Q: What surface of the target does this binder cover?

A: The target is a histidine phosphatase family protein. The binder, a 71-residue miniprotein, lays two helices across a patch made largely of loops, with exposed backbone, a few hydrophobic side chains and scattered charges. Every structure, gain, loss and neutral result described here is a computed estimate, not a measurement.

Q: The target sequence is: MVRIILIRHGESEGNKEGLFRGRWDFPLTPNGIEQAEALQKELKDFDISAIYSSPLKRAYDTAKIVALPYQLDVVIDENFNNICLGEWEGKPKEYIKKHYPDLWKIWITEPEKLRFPDIETLDMVMERSVNRLRELVQLHSESTFAIVTHRAVLKPLIAGILEITPPYFWKIHMDTASYSILEYDKVRGYTLSLLNQTKHIKKLIKEYF

The starting binder is: MSLREQIRIVKRIIEYYRAELRENQYLYEEQEGDGGGRRRERPIIDLIVAVLSQLNILYNRLKRELAREEQ

How do they meet?

A: On binder helix 1, Arg18 and Arg22 form salt bridges with target Asp73, while Gln25 hydrogen bonds to the backbone of target Val74 and Ile76. On helix 2, Asp46 and Arg64 pair with target Arg132 and Asp47, respectively, and the residues between them add packing and hydrogen bonds.

Q: The first step mutates the binder with Asp46Trp and Tyr59Val. What happens?

A: It ranks far worse, so the starting design remains the current lead. Asp46 pairs with target Arg132 and rests against target Leu139, whereas Tyr59 only grazes target Gln71. The variant has no reliable bound model. Trading a salt bridge for a bulky ring is a plausible cause, though neither mutation is tested alone.

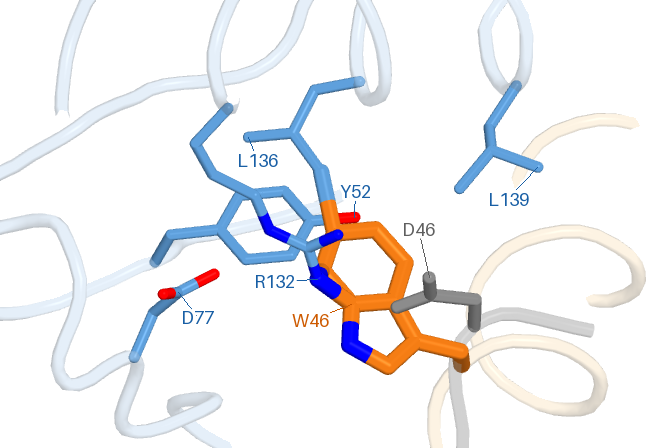
Asp46Trp near target Arg132 and Leu139, with the old side chain gray, the new one orange and target residues blue. Only one of the repeated predictions is pictured each time, with dashes for its possible hydrogen bonds; the text follows the consensus of the predictions, so the two can differ.

Q: What about Ile9Ala with Ser53Ala?

A: The pair is predicted to be tolerated, without a gain, and is not kept. Position 9 makes no lasting target contact. Ala53 still sits against target Ser49 but loses serine's hydrogen bond, while binder Lys11 gains one to target Gln71.

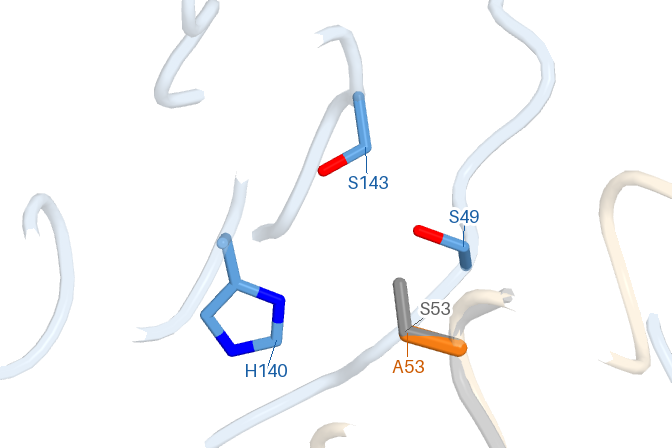
Ser53Ala beside target Ser49, His140 and Ser143.

Q: And Arg8Ala with Glu30Leu, both on helix 1?

A: This ranks better and becomes the current lead. Neither position holds onto the target before or after. Elsewhere, binder Tyr28 gains packing and a hydrogen bond with target Glu78, and Lys11 bonds to target Gln71. Alanine and leucine suit helices, so the benefit may be indirect, through how helix 1 sits.

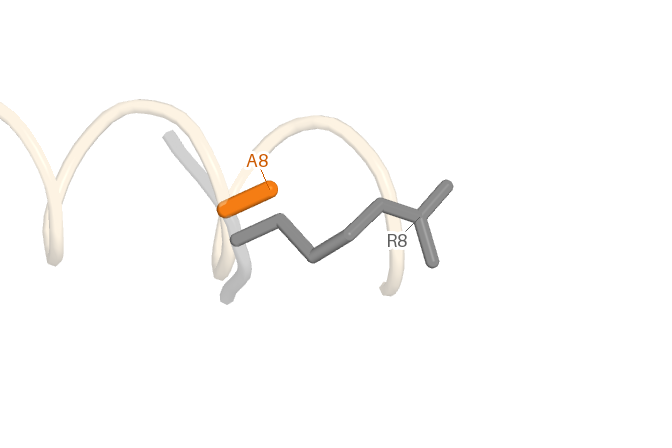
Arg8Ala, with no target residue near enough to draw.

Q: How do Ile45Thr, Ala50Glu and Asn56Met fare?

A: They are predicted to be severely damaging and are dropped. The original helix 2 residues only brush the target, at Val75, Leu139 and the Ser49/Leu72 area, respectively, and the variant cannot be placed with confidence. A charge beside hydrophobic Leu139 could be costly, but that is conjecture.

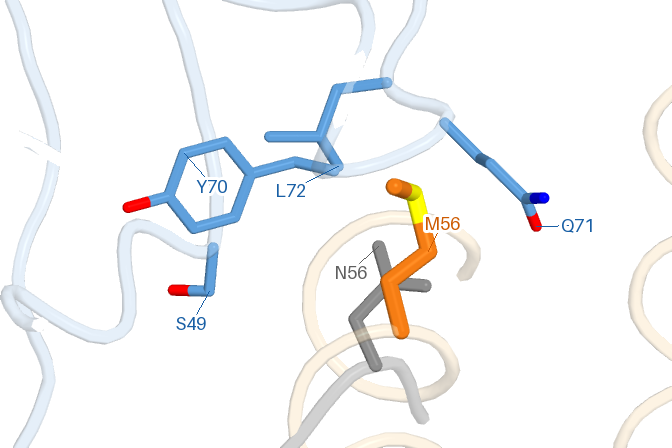
Asn56Met laid onto the earlier design's pose, near target Ser49, Gln71 and Leu72.

Q: What comes of Arg22Ala, Arg42Ile and Asn56Tyr?

A: Predicted binding is much weaker, and the lead stands. In the lead, Arg22 pairs with target Asp73, while Arg42 pairs with target Glu78 and bonds to the backbone of target Ile76. Asn56 is peripheral. No dependable pose emerges, perhaps because alanine and isoleucine can replace none of those polar links.

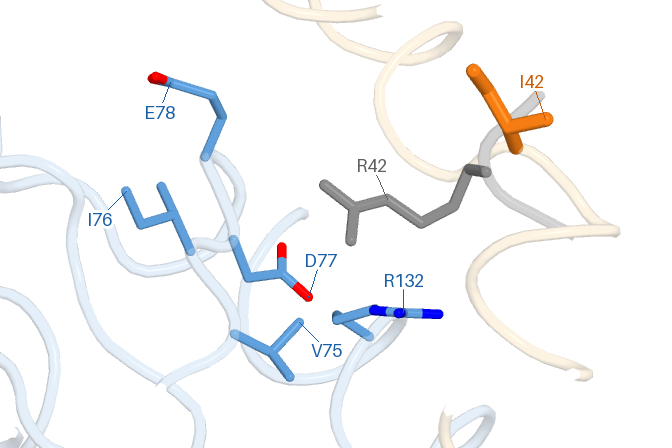
Arg42Ile near target Ile76, Glu78 and Arg132.

Q: Suppose the mutations are Arg22Asn and Ile57Asn?

A: That design ranks worse and is set aside. Asn22 hardly reaches target Asp73, so the salt bridge goes. On helix 2, Asn57 exchanges packing against target Ser49 and Ser143 for a hydrogen bond to Ser143. Other hydrogen bonds appear nearby, but apparently do not compensate, and binder Tyr28 lets go of target Glu78.

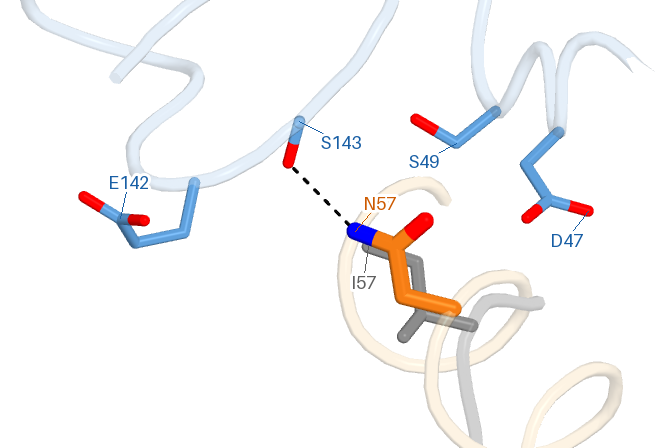
Ile57Asn beside target Ser49 and Ser143.

Q: What do Glu41Gln and Val49Thr do on helix 2?

A: The variant is predicted to bind more tightly, and both carry forward. Thr49 keeps valine's contact with target Val75 and adds target Tyr52, although binder Gln25 stops leaning on Val75. Position 41 has no stable contact, but removing its negative charge might ease the approach to target Asp77 and Glu78. Either mutation could be responsible.

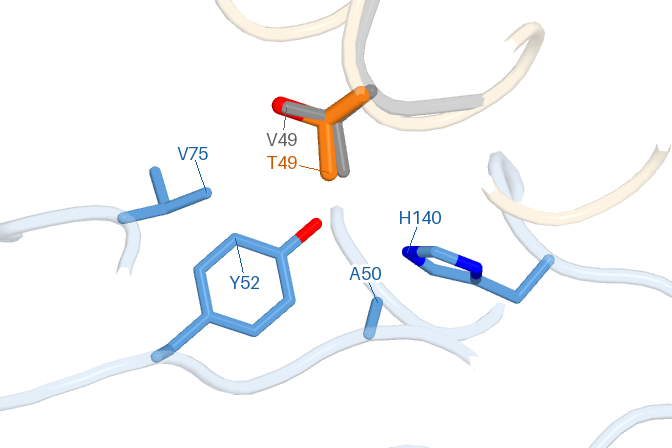
Val49Thr beside target Tyr52 and Val75.

Q: How about Tyr16Phe, Gly37Ala and Ala50Val?

A: Together they are predicted to be advantageous and join the current lead. Where Ala50 only skims target Leu139 and His140, the larger valine nestles against both. Positions 16 and 37 stay off the interface, though replacing glycine may steady helix 2. The credit cannot be divided.

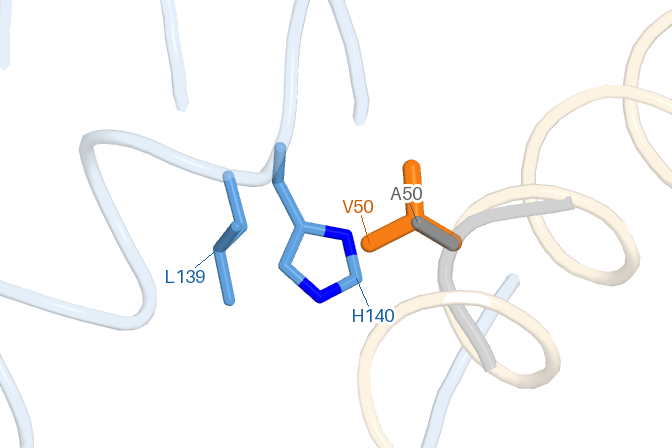
Ala50Val beside target Leu139 and His140.

Q: What is the result of Glu29Phe with Gln54Thr?

A: The ranking is about level, so the lead is unchanged. Position 29 has no regular target partner either way. The shorter Thr54 loses glutamine's hydrogen bond to the backbone of target Ser141, suggesting that this bond is dispensable.

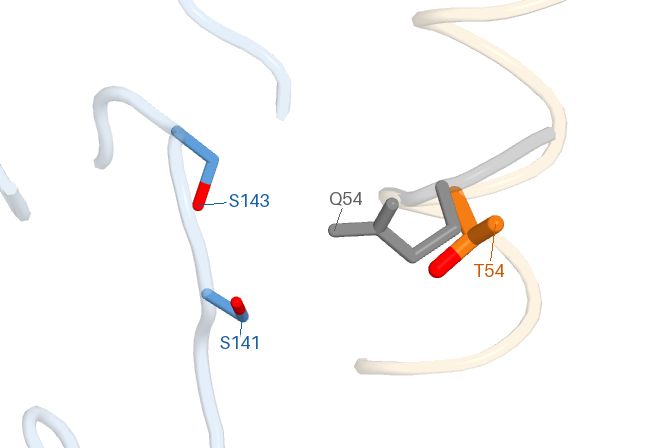
Gln54Thr near target Ser141 and Ser143.

Q: And Arg18Glu with Gln54Ser?

A: This ranks far worse and is discarded. Arg18 bonds to the backbone of target Gln71 and pairs with target Asp73, while Gln54 bonds to target Ser141. The variant has no trustworthy pose. Since position 54 tolerates threonine, repulsion between Glu18 and Asp73 is the likelier explanation.

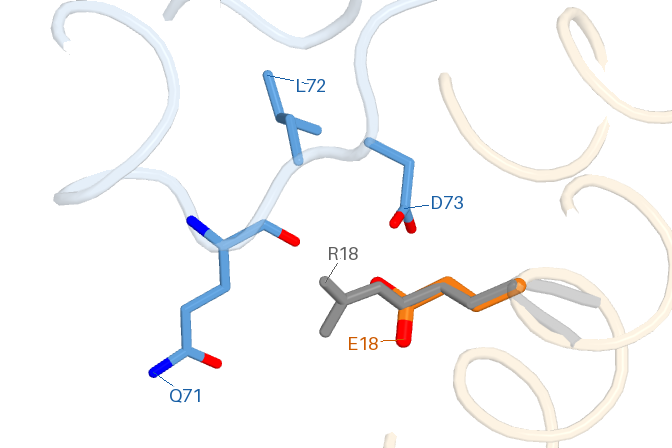
Arg18Glu laid onto the earlier design's pose, near target Gln71 and Asp73.

Q: What follows from Lys11Arg and Ile57Glu?

A: The design is predicted to bind more weakly, so neither stays. Arg11 loses lysine's hydrogen bond to target Gln71. Glu57 still touches target Ser143 but leaves target Ser49. As with asparagine, a polar side chain may cover this spot less well than isoleucine.

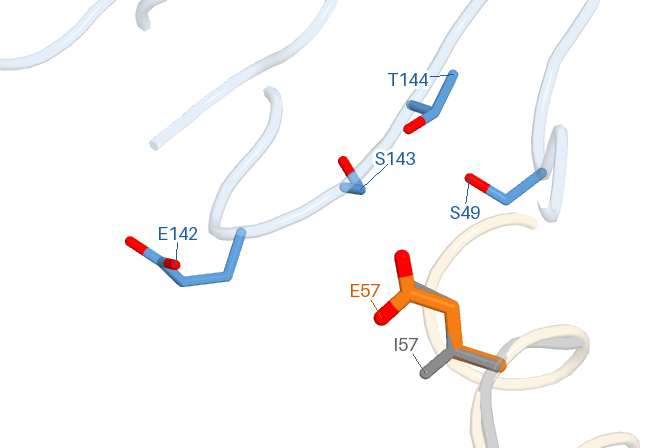
Ile57Glu near target Ser49, Glu142 and Ser143.

Q: Where do Arg18Tyr and Gln25Leu land?

A: They rank far worse than the lead and are dropped. Tyr18 keeps the backbone bond to target Gln71 and lies against target Leu72 and Asp73, but forms no salt bridge. Leu25 touches target Val75, yet its side chain cannot hydrogen bond to the neighboring backbone. Binder Lys11 also loses its bond. Added packing seems a poor substitute for these polar contacts.

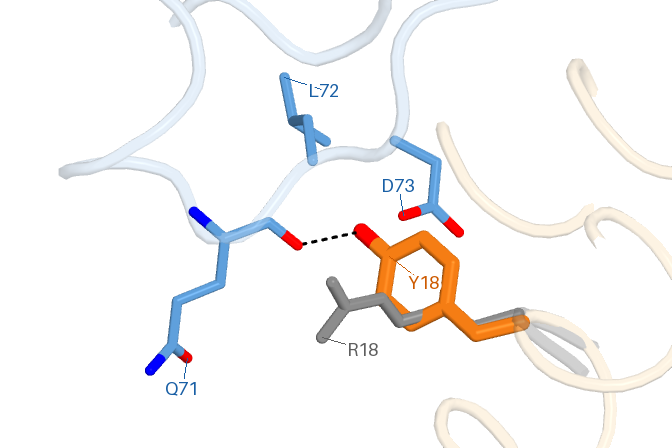
Arg18Tyr beside target Gln71, Leu72 and Asp73.

Q: What about Leu21Tyr with Arg42Pro?

A: The prediction is heavily damaging, and the lead holds. Tyr21 retains leucine's contact with target Val75 and adds target Asp73 and a backbone bond to target Val74, but binder Gln25 loses its own backbone bonds. Pro42 gives up all of arginine's contacts and may distort helix 2. A new bond from binder Gln41 to target Ile76 does not rescue the design.

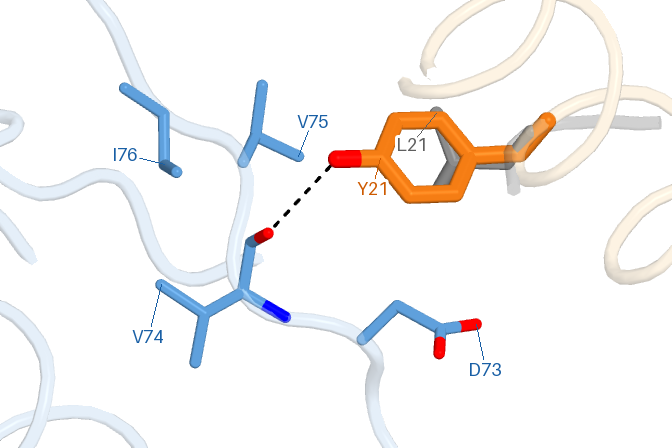
Leu21Tyr beside target Asp73, Val74 and Val75.

Q: How does a step with Leu21Ile, Arg42Asn and Thr49Val turn out?

A: It is predicted to bind far more weakly and is not retained. Ile21 loses target Val75, and Asn42 loses arginine's whole network. Binder Gln25 and Tyr28 also release target Val74 and Glu78, respectively. Val49 touches the same residues as threonine, which points suspicion at the other two mutations.

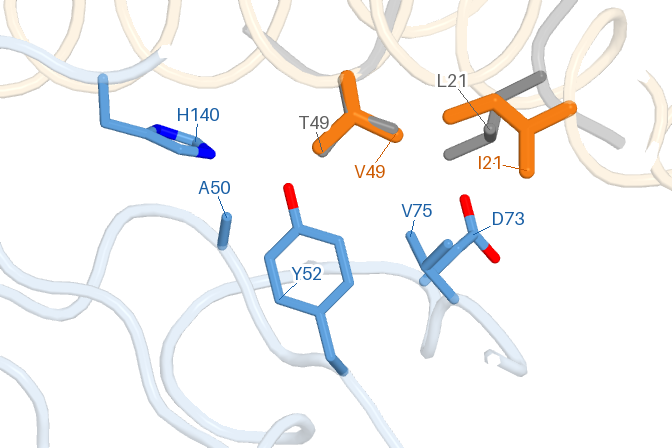
Thr49Val and Leu21Ile near target Tyr52, Asp73 and Val75.

Q: And Gln25Arg with Gln54Val?

A: These rank much worse and are left behind. Arg25 bonds to the backbone of target Val74 but no longer to Ile76, and binder Leu21 comes off target Val75. Val54 loses the bond to target Ser141, as the tolerated threonine does, so position 25 looks the more sensitive. Glutamine's amide can both donate and accept hydrogen bonds, which probably suits exposed backbone.

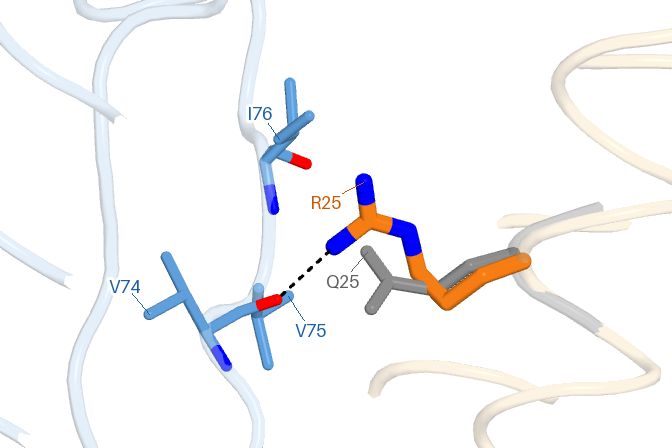
Gln25Arg beside target Val74, Val75 and Ile76.

Q: What happens with Arg22Leu and Ser53His?

A: The pair is predicted to be very damaging and is rejected. Leu22 forfeits the salt bridge to target Asp73. His53 preserves serine's contacts with target Ser49 and adds target Ser143, but binder Lys11, Thr49 and Val50 each lose a contact. Both the missing charge and the larger ring may contribute.

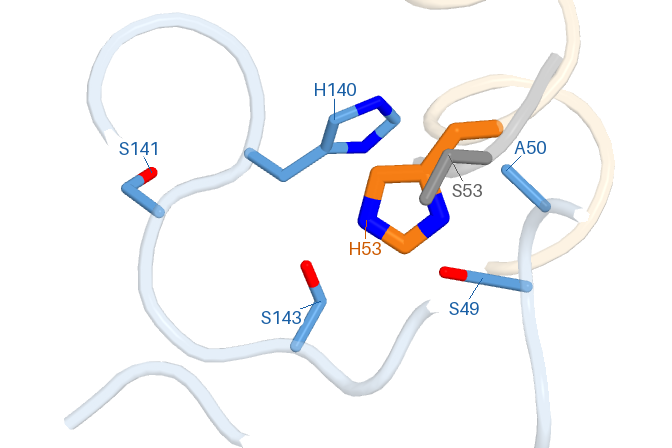
Ser53His near target Ser49, His140 and Ser143.

Q: How do Arg18Lys and Asn56Phe compare with the lead?

A: They rank about the same and are not adopted. Lys18 keeps the backbone bond to target Gln71 without the salt bridge to target Asp73. Phe56 lies against target Gln71 and Leu72, where asparagine makes little contact. That packing may offset the loss, or both effects may be small.

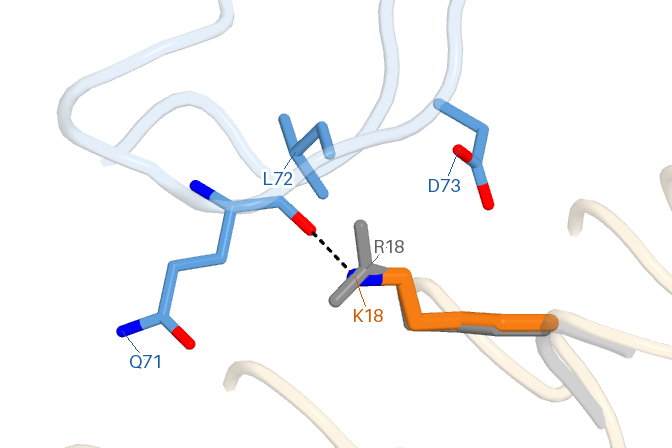
Arg18Lys beside target Gln71 and Asp73.

Q: What of Lys11Glu, Gln41Thr and Ser53Ala?

A: Predicted binding is essentially unchanged, and the lead stays. Glu11 loses the bond to target Gln71, position 41 remains unengaged, and Ala53 again touches target Ser49 without a hydrogen bond. Neither lost bond appears essential.

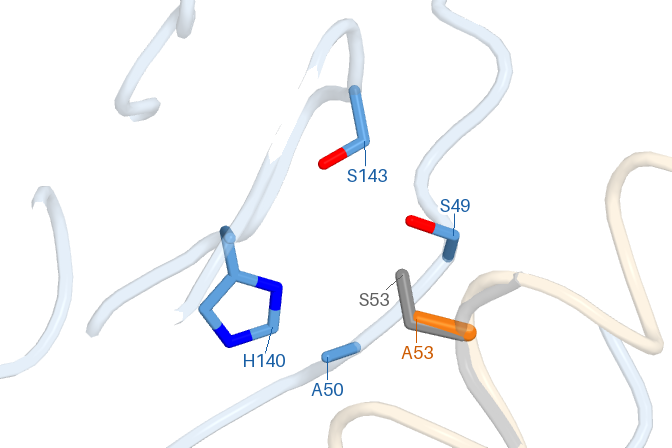
Ser53Ala near target Ser49, Ala50 and His140.

Q: Which design ranks best overall?

A: The one carrying Arg8Ala, Tyr16Phe, Glu30Leu, Gly37Ala, Glu41Gln, Val49Thr and Ala50Val. It ranks far better than the start, and its interface is predicted with confidence.

Its sequence is: MSLREQIAIVKRIIEFYRAELRENQYLYELQEGDGGARRRQRPIIDLITVVLSQLNILYNRLKRELAREEQ

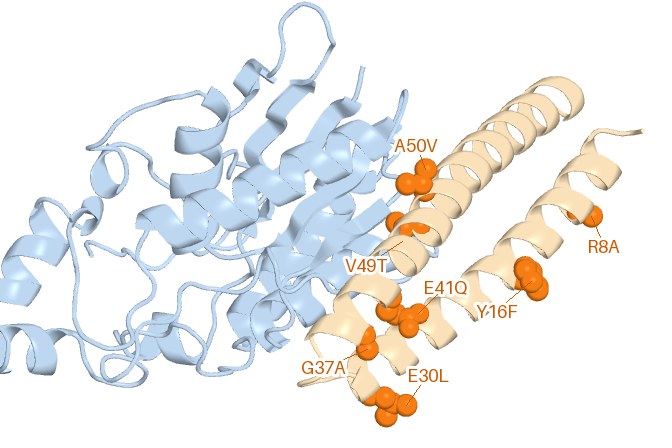
The final complex, with the target pale blue, the binder pale orange and side chains that differ from the start as orange spheres.

Q: What does this target want from a binder?

A: The predictions favor a polar grip on the target stretch from Gln71 to Glu78: a positive side chain at binder position 18, Arg22 facing target Asp73, Gln25 bonding to backbone, and Arg42 facing target Glu78. They also favor keeping binder Asp46 opposite target Arg132. Around these, they prefer modestly sized packing residues: Leu21 and Thr49 on target Val75, Val50 on target Leu139 and His140, and Ile57 on target Ser49 and Ser143.

Hydrogen bonds from binder positions 11, 53 and 54 look optional. The changes to avoid are reversing the charge at 18, removing arginine at 22 or 42, replacing Leu21, Gln25 or Asp46, and making 57 polar. Because the mutations come in groups, each of these preferences remains an inference.